Side chains at a nanobody–antitoxin interface

The target is a bacterial antitoxin Xre/MbcA/ParS-like toxin-binding domain-containing protein: MQIANFPNASASTDGMQFRTISREDRERTSAPGLRTFREIADRFDLSEAERIAILGDPGRSTYHQWMKKAREHQPLSLPLDTLLRISAILGIYKALTILFEDENQALVWLKGPHRGTLFAGAAPMVYMLEGGHDGLMSVRRYLDAWRGGSTGFGAPEGSFEAVTEDDLVFA

The starting binder is a 117-residue nanobody: QLQLVESGGGLVQAGGSLRLSCTASGSAFGMGWFRQGPGKEREFVASILKNGDTAYYVDSVKGRFTISRDNAKNTLYLQMNSLKSEDTAVYYCAAITITGGHINPHWGKGTRVTVSS

Predicted structure:
Amino acid sequence: MQIANFPNASASTDGMQFRTISREDRERTSAPGLRTFREIADRFDLSEAERIAILGDPGRSTYHQWMKKAREHQPLSLPLDTLLRISAILGIYKALTILFEDENQALVWLKGPHRGTLFAGAAPMVYMLEGGHDGLMSVRRYLDAWRGGSTGFGAPEGSFEAVTEDDLVFA
Amino acid sequence: QLQLVESGGGLVQAGGSLRLSCTASGSAFGMGWFRQGPGKEREFVASILKNGDTAYYVDSVKGRFTISRDNAKNTLYLQMNSLKSEDTAVYYCAAITITGGHINPHWGKGTRVTVSS
């Protein structure tokens, strides 16, 4: 299935696609995207505050309104920044499932302290929560480089799987 | 070009104290200290990210070292108490910036700490 209109994390190398997404396409994909985010956030054992931070710090009432509309399959149109953040977190989740056989080991990696120079003693999750969109993307790119066998370099173009509508929760 | 200048290193007796400082030429997502002992690889010591509310430490220095940051002055401090001979190392200030979806480390030139028995 092709989802030409869903924001793609690998399309971050070419942001032109996001500027052409129609209002209708955004409305169609926003609720499924947010439901998929909820499933990932549950697996990451994220608090409400952490979920709000990852989605771009919407107001608490706005966040609850979004979650209600997504849960009830009502029309929803998320800001483009929020959709890109969902795409990034979904890409992170997919990369972790490829790199780790055990989800618990993936969570230890994601939430545990890293003493190397890149994360400076903090967990990658801290960069995702406090580093804004760039922090999310930096963790995503690190994992993608790991999947591609690169050390400190970006993976070759085409070595990432695009995030598609097949990755969303429509149920 | 983020520039980092360390100071405060020196010779101290075991059980003594030193305070390291690092001044950055601009802001960073986080700042920290790494050290390299004789014949060893550079290792993480302590860091503090963004707003100075959360500090991270390697286990061997917990309770003895305290990291702090003055965001207005872009200055990082490391208070080192109860020093041990195994703390002997060149201490490097590090700063982390996040730009274009990349985590970029920046390094100072280091300041030497020698702990005598």

The site spans a target loop, Arg115 to Ala122, and a largely helical stretch, Val126 to Arg141. The nanobody's framework lies against the loop, while its CDR3, around positions 98 to 103, runs along the helical surface. Numbering is sequential along each chain and follows no antibody scheme.

All structures and effects on binding are a prediction model's judgments, not measurements. Each design mutates the baseline, the best binder so far.

The first design combines Gly100Ala, Gly101Ile and Ile103Leu. The glycine backbones hydrogen-bond to the target, Gly100 to Arg141 and Gly101 to Asp134 and Ser138, while Ile103 rests against Leu118, Phe119, Tyr127 and Ser138. When these mutations enter the baseline, predicted binding weakens. No reliable pose emerges. Larger residues may disturb the glycine turn, but the three effects cannot be separated.

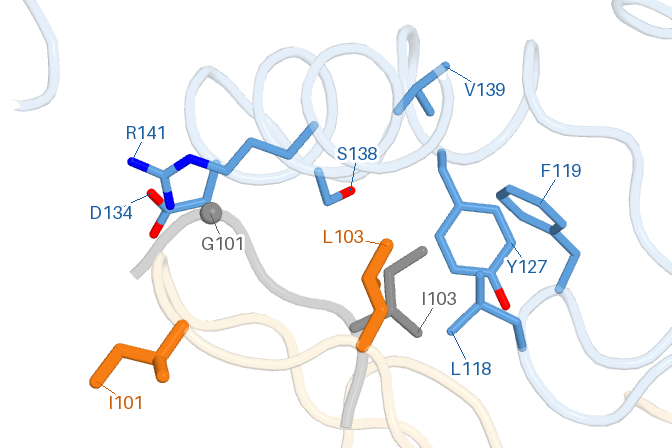
Ile103Leu and Gly101Ile are laid onto the earlier pose near target Tyr127 and Asp134, with old side chains gray, new ones orange and target residues blue. Throughout, dashed lines are the polar contacts of just the one model drawn; the text goes by what most predictions agree on, which may be fewer bonds.

Ile96Met changes a residue lying against target Ala120. Swap it in and the nanobody ends up a weaker predicted binder. Its placement is uncertain, so we can only infer that flexible methionine fits less well than branched isoleucine.

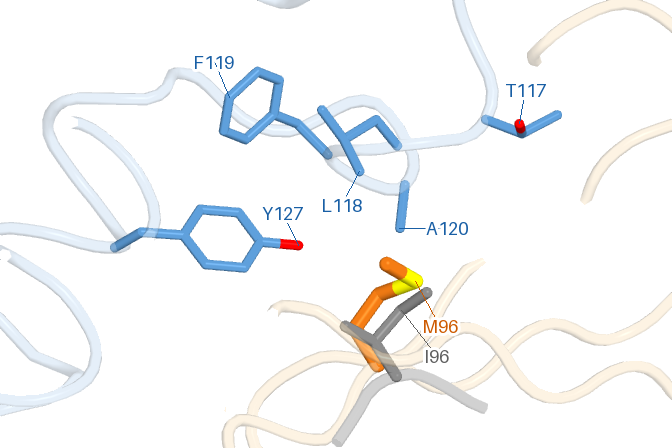
Ile96Met is shown with target Thr117, Ala120 and Tyr127.

Gly100Trp puts the largest side chain where the backbone bonds to target Arg141. This mutant is classed as reducing predicted affinity. There is no dependable pose, and either added bulk or lost backbone freedom could be responsible.

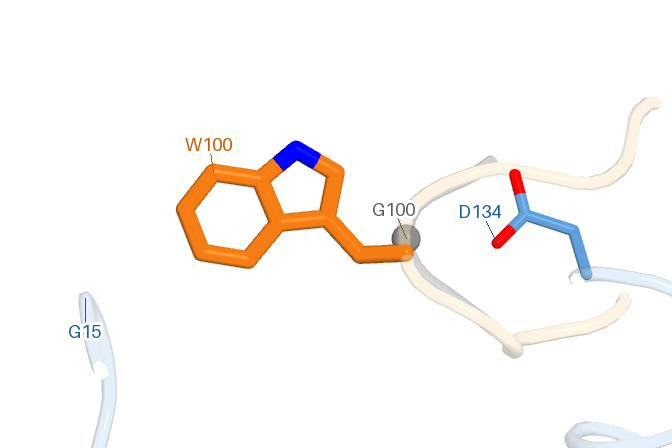
Gly100Trp appears beside target Gly15 and Asp134.

Next come Tyr56Ile, Ile98Tyr and Gly100Tyr. Tyr56 covers target Gly121 and Ala122, Ile98 meets Tyr127, Asp134 and Gly135, and Gly100 bonds to Arg141. With these introduced, modelled binding is greatly weakened. The new contacts are unresolved, though two added rings could crowd the helical surface.

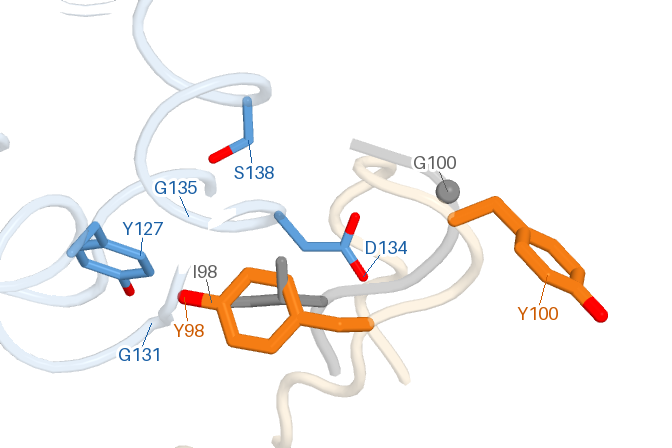
Ile98Tyr and Gly100Tyr are laid onto the earlier pose near target Tyr127, Asp134 and Gly135.

Asn51Lys and Gly52Ser alter residues with no steady target contact, and accompany His102Tyr, where histidine touches and hydrogen-bonds to target Arg141. Make these swaps and the binder is predicted to be stronger, so all three join the baseline. Lys51 now lies against target Glu130, Ser52 hydrogen-bonds to it, and Tyr102 leans on Arg141. Lysine plausibly suits an acidic neighbour, and an aromatic ring suits arginine, but this design alone credits no single mutation.

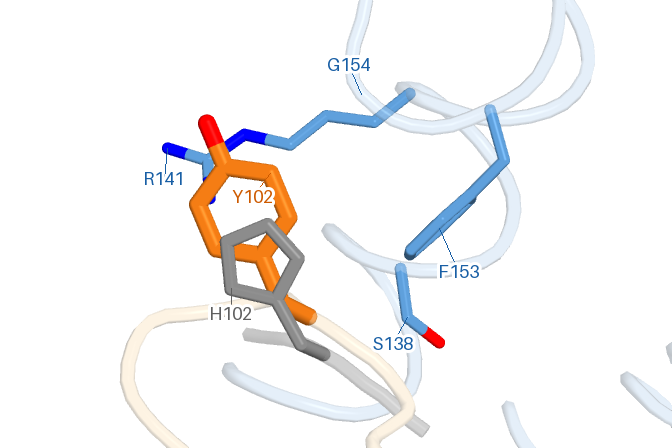
His102Tyr is shown with target Ser138, Arg141 and Phe153.

Gly101Val replaces the glycine whose backbone bonds to target Asp134 and Ser138. The computed verdict is a large loss of affinity. The binder cannot be placed with confidence. Probably the turn needs a shape or a close approach that comes most easily to glycine.

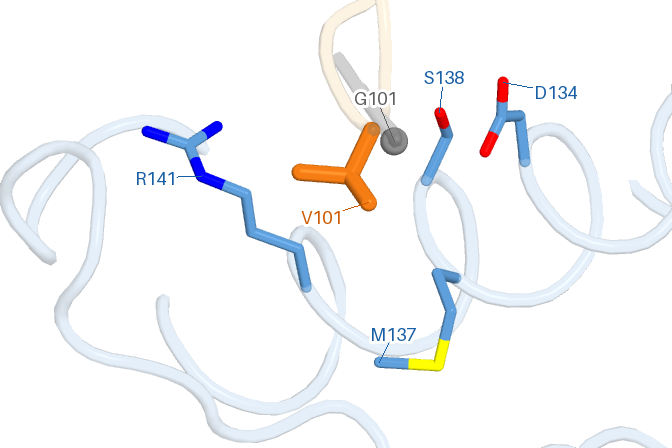
Gly101Val appears among target Asp134, Met137, Ser138 and Arg141.

Now take Ile96Ala, Ile98Tyr and Tyr102Leu. In this baseline Ile96 only grazes target Thr117, Ala120 and Tyr127, Ile98 sits against Tyr127, Asp134 and Gly135, and Tyr102 meets Arg141. When the three are introduced, predicted binding falls sharply. No trustworthy pose remains. Both designs containing Tyr98 fare badly, which suggests limited room there, although neither isolates it.

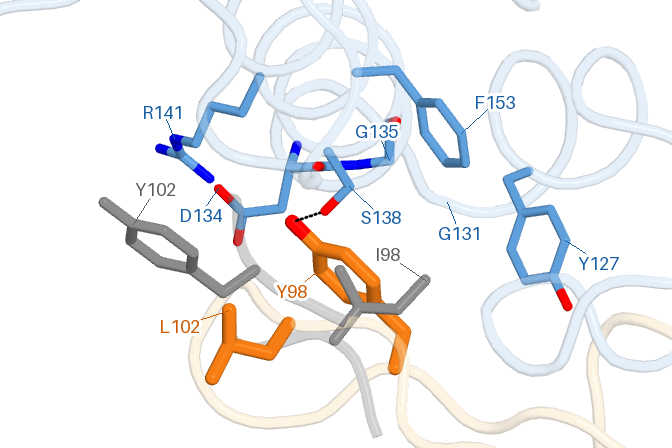
Ile98Tyr and Tyr102Leu are shown with target Tyr127, Gly135 and Arg141.

Another design carries Thr99Ser, Gly100Ser and Tyr102Thr. Here Thr99 brushes target Asp134, Gly100 brushes Asp134 and Arg141, and Tyr102 rests on Arg141. Swap these in and the expected result is a weaker binder. The serines keep the light contacts, but Thr102 meets target Phe153 in place of Arg141, and binder Gly101 loses its backbone bond to Ser138. Either loss may contribute.

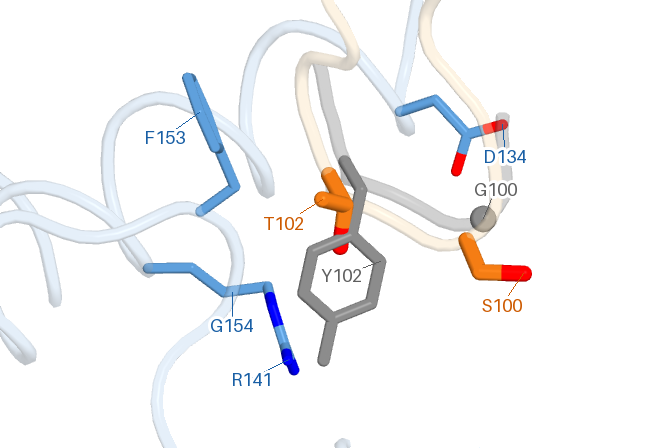
Tyr102Thr and Gly100Ser appear with target Asp134, Arg141 and Phe153.

Ile103Val trims one carbon from the side chain touching target Leu118, Phe119, Tyr127 and Ser138. The prediction classes it as affinity-reducing. Valine keeps Leu118 and Tyr127 but loses the other two. It likely underfills this mostly hydrophobic patch, and a new backbone bond from binder Ser52 to target Glu130 does not compensate.

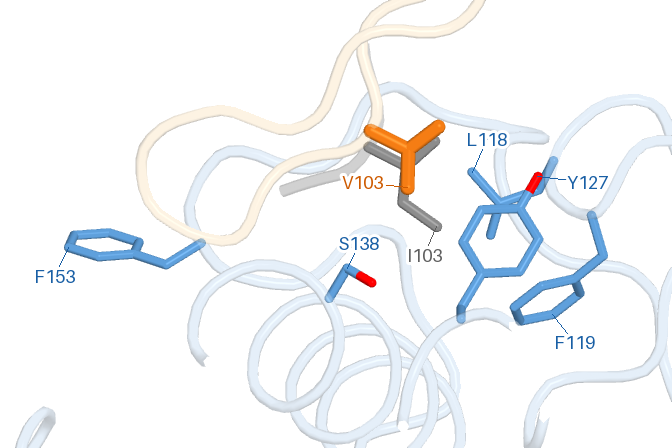
Ile103Val is shown among target Leu118, Phe119, Tyr127 and Ser138.

Ser52Gly removes the hydroxyl that bonds to target Glu130. When it is introduced, predicted binding is essentially unchanged, and the baseline keeps serine. Glycine makes no steady contact, so that bond seems dispensable. The earlier gain therefore probably owes more to Lys51, Tyr102 or both.

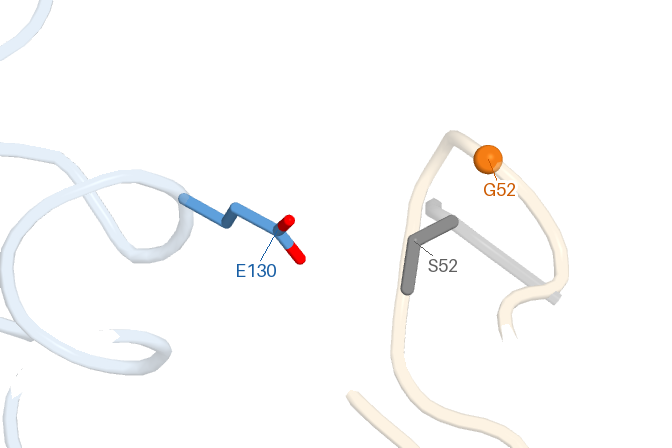
Ser52Gly appears beside target Glu130.

Leu49Phe enlarges a side chain resting on target Val126. Swap it in and the nanobody becomes a stronger predicted binder, and the new baseline. Phe49 reaches target Ala122 and Tyr127. Elsewhere, binder Phe34 gains contact with Gly116 and Ala120, and Ile96 with Tyr127, while Ser47 loses its packing against Ala120. The broad ring probably fills the nonpolar space between loop and helix better.

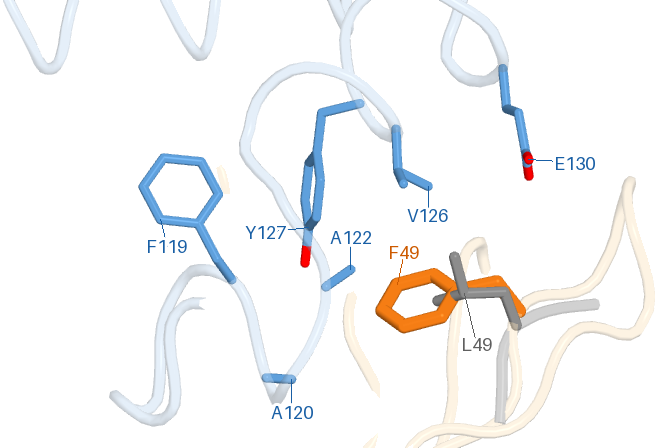
Leu49Phe is shown with target Ala122, Val126 and Tyr127.

Consider Ser47Ala, Phe49His and Tyr102Trp. Ser47 hydrogen-bonds to the backbone of target Ala120, Phe49 contacts Ala122 and Tyr127, and Tyr102 now both touches and bonds to Arg141. This mutant is classed as strongly reducing predicted affinity. Without a credible pose the cause stays open: a missing hydroxyl, a polar ring on a nonpolar patch and extra bulk at 102 are all candidates.

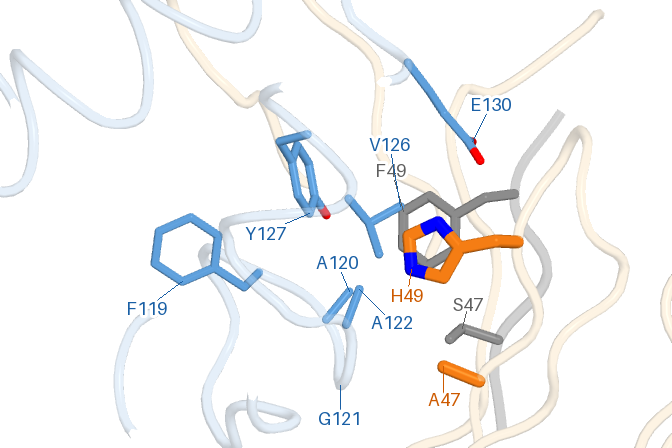
Phe49His and Ser47Ala appear with target Ala120, Ala122 and Tyr127.

Pro105Tyr replaces a proline that scarcely reaches target Leu118. When it is introduced, modelled binding improves, and the mutation is carried forward. Tyr105 lies against target Thr117 and Leu118 and hydrogen-bonds to their backbones and that of Ala120. Several contacts shift elsewhere, but the likely benefit is a ring that covers the loop while its hydroxyl pairs with exposed backbone groups.

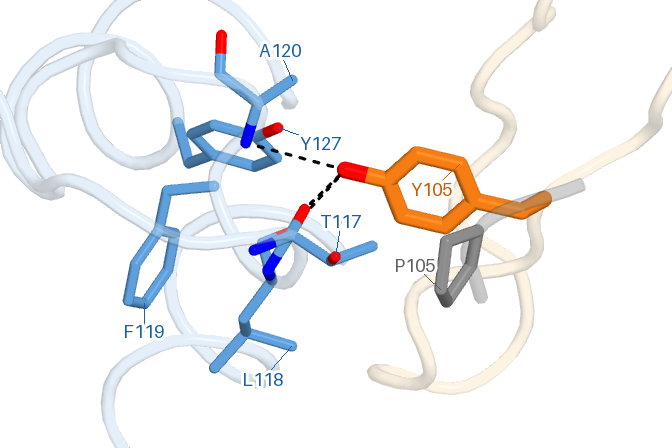
Pro105Tyr is shown with target Thr117, Leu118 and Ala120.

Tyr102Thr, Ile103Ala and Tyr105Leu come together. Tyr102 contacts target Phe6 and Arg141, Ile103 occupies the patch around Phe119, and Tyr105 bonds to the loop backbone. Swap them in and the binder is predicted to be far weaker. Thr102 and Ala103 make only glancing contacts, and Leu105 touches Thr117 without hydrogen bonds. The combined losses apparently outweigh contacts gained by binder Ile96 and Gly101.

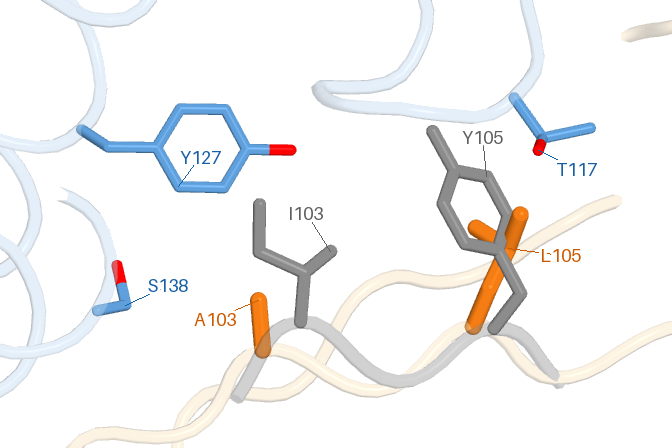
Tyr105Leu and Ile103Ala appear near target Thr117, Tyr127 and Ser138, with the old binder laid onto the new pose.

Thr99Leu, Gly100Ile and Gly101Ala change the CDR3 turn. Thr99 skims target Asp134, both glycine backbones bond to it, and Gly100 also bonds to Arg141. The computed classification is affinity-reducing. Leu99 still skims Asp134, and Ala101 keeps its bond and adds contact with target Met137. Ile100 loses both bonds and only brushes Ala11, Ser12 and Asp134, making position 100 a plausible but unproven cause.

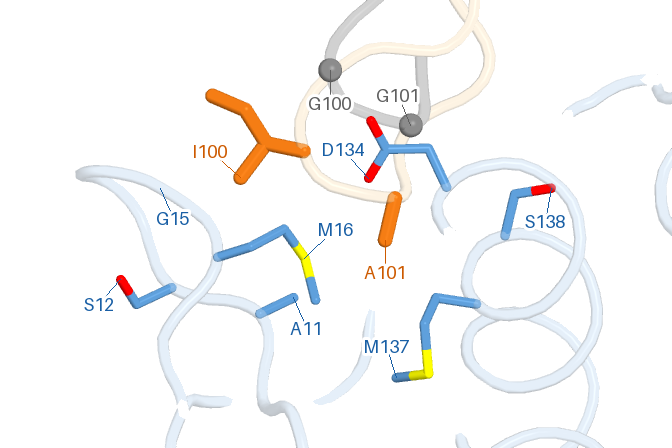
Gly101Ala and Gly100Ile are shown with target Ala11, Ser12, Asp134 and Met137.

Gly30Leu adds a side chain at a position with no steady target contact. When it enters the baseline, predicted binding drops steeply. Leu30 reaches target Ala120, but binder Ser47 loses its packing there, Ser52 its backbone bond to Glu130, and Ile98 its contact with Gly135. The leucine may act as a wedge, making one contact at the expense of others.

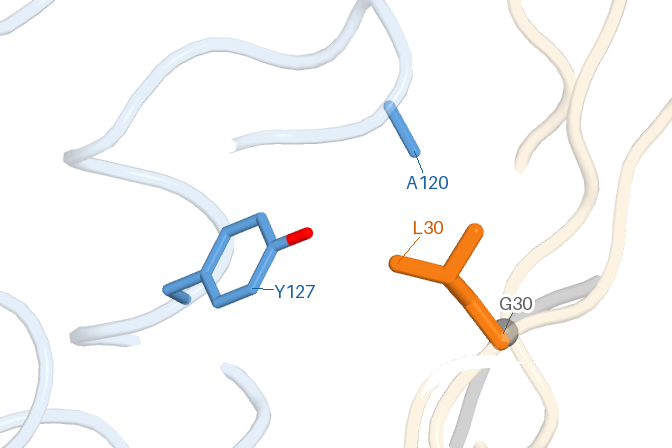
Gly30Leu appears beside target Ala120 and Tyr127.

The best design overall carries Leu49Phe, Asn51Lys, Gly52Ser, His102Tyr and Pro105Tyr. It is predicted to bind far better than the start, through a confidently modelled interface that also includes a salt bridge from binder Asp59 to target Arg115.

Its sequence is: QLQLVESGGGLVQAGGSLRLSCTASGSAFGMGWFRQGPGKEREFVASIFKKSDTAYYVDSVKGRFTISRDNAKNTLYLQMNSLKSEDTAVYYCAAITITGGYINYHWGKGTRVTVSS

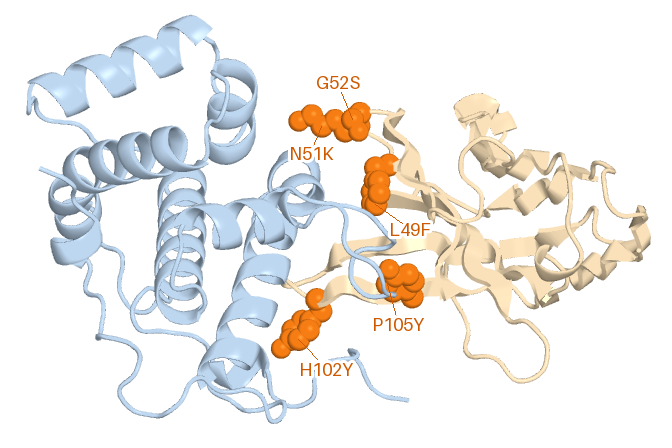
The whole final complex shows the target in pale blue and the binder in pale orange, with side chains that differ from the start as orange spheres.

For this target, the predictions favor well-fitted hydrophobic and aromatic side chains around a glycine turn. Single mutations support phenylalanine at binder position 49, against target Ala122 and Tyr127, tyrosine at 105, bonded to the target's loop backbone, and isoleucine at 96 and 103. Glycine is preferred at 100 and 101, where the backbone itself engages target Asp134 and Arg141. Support for Ile98 against the helical surface, Lys51 beside target Glu130 and Tyr102 on Arg141 comes only from combined mutations, while position 52 accepts serine or glycine.

The predictions argue against adding bulk at 30, 100 or 101 and against shortening Ile103. More tentatively, they disfavor tyrosine at 98, a polar ring at 49, and removing the hydroxyls that reach the target's backbone from 47 and 105.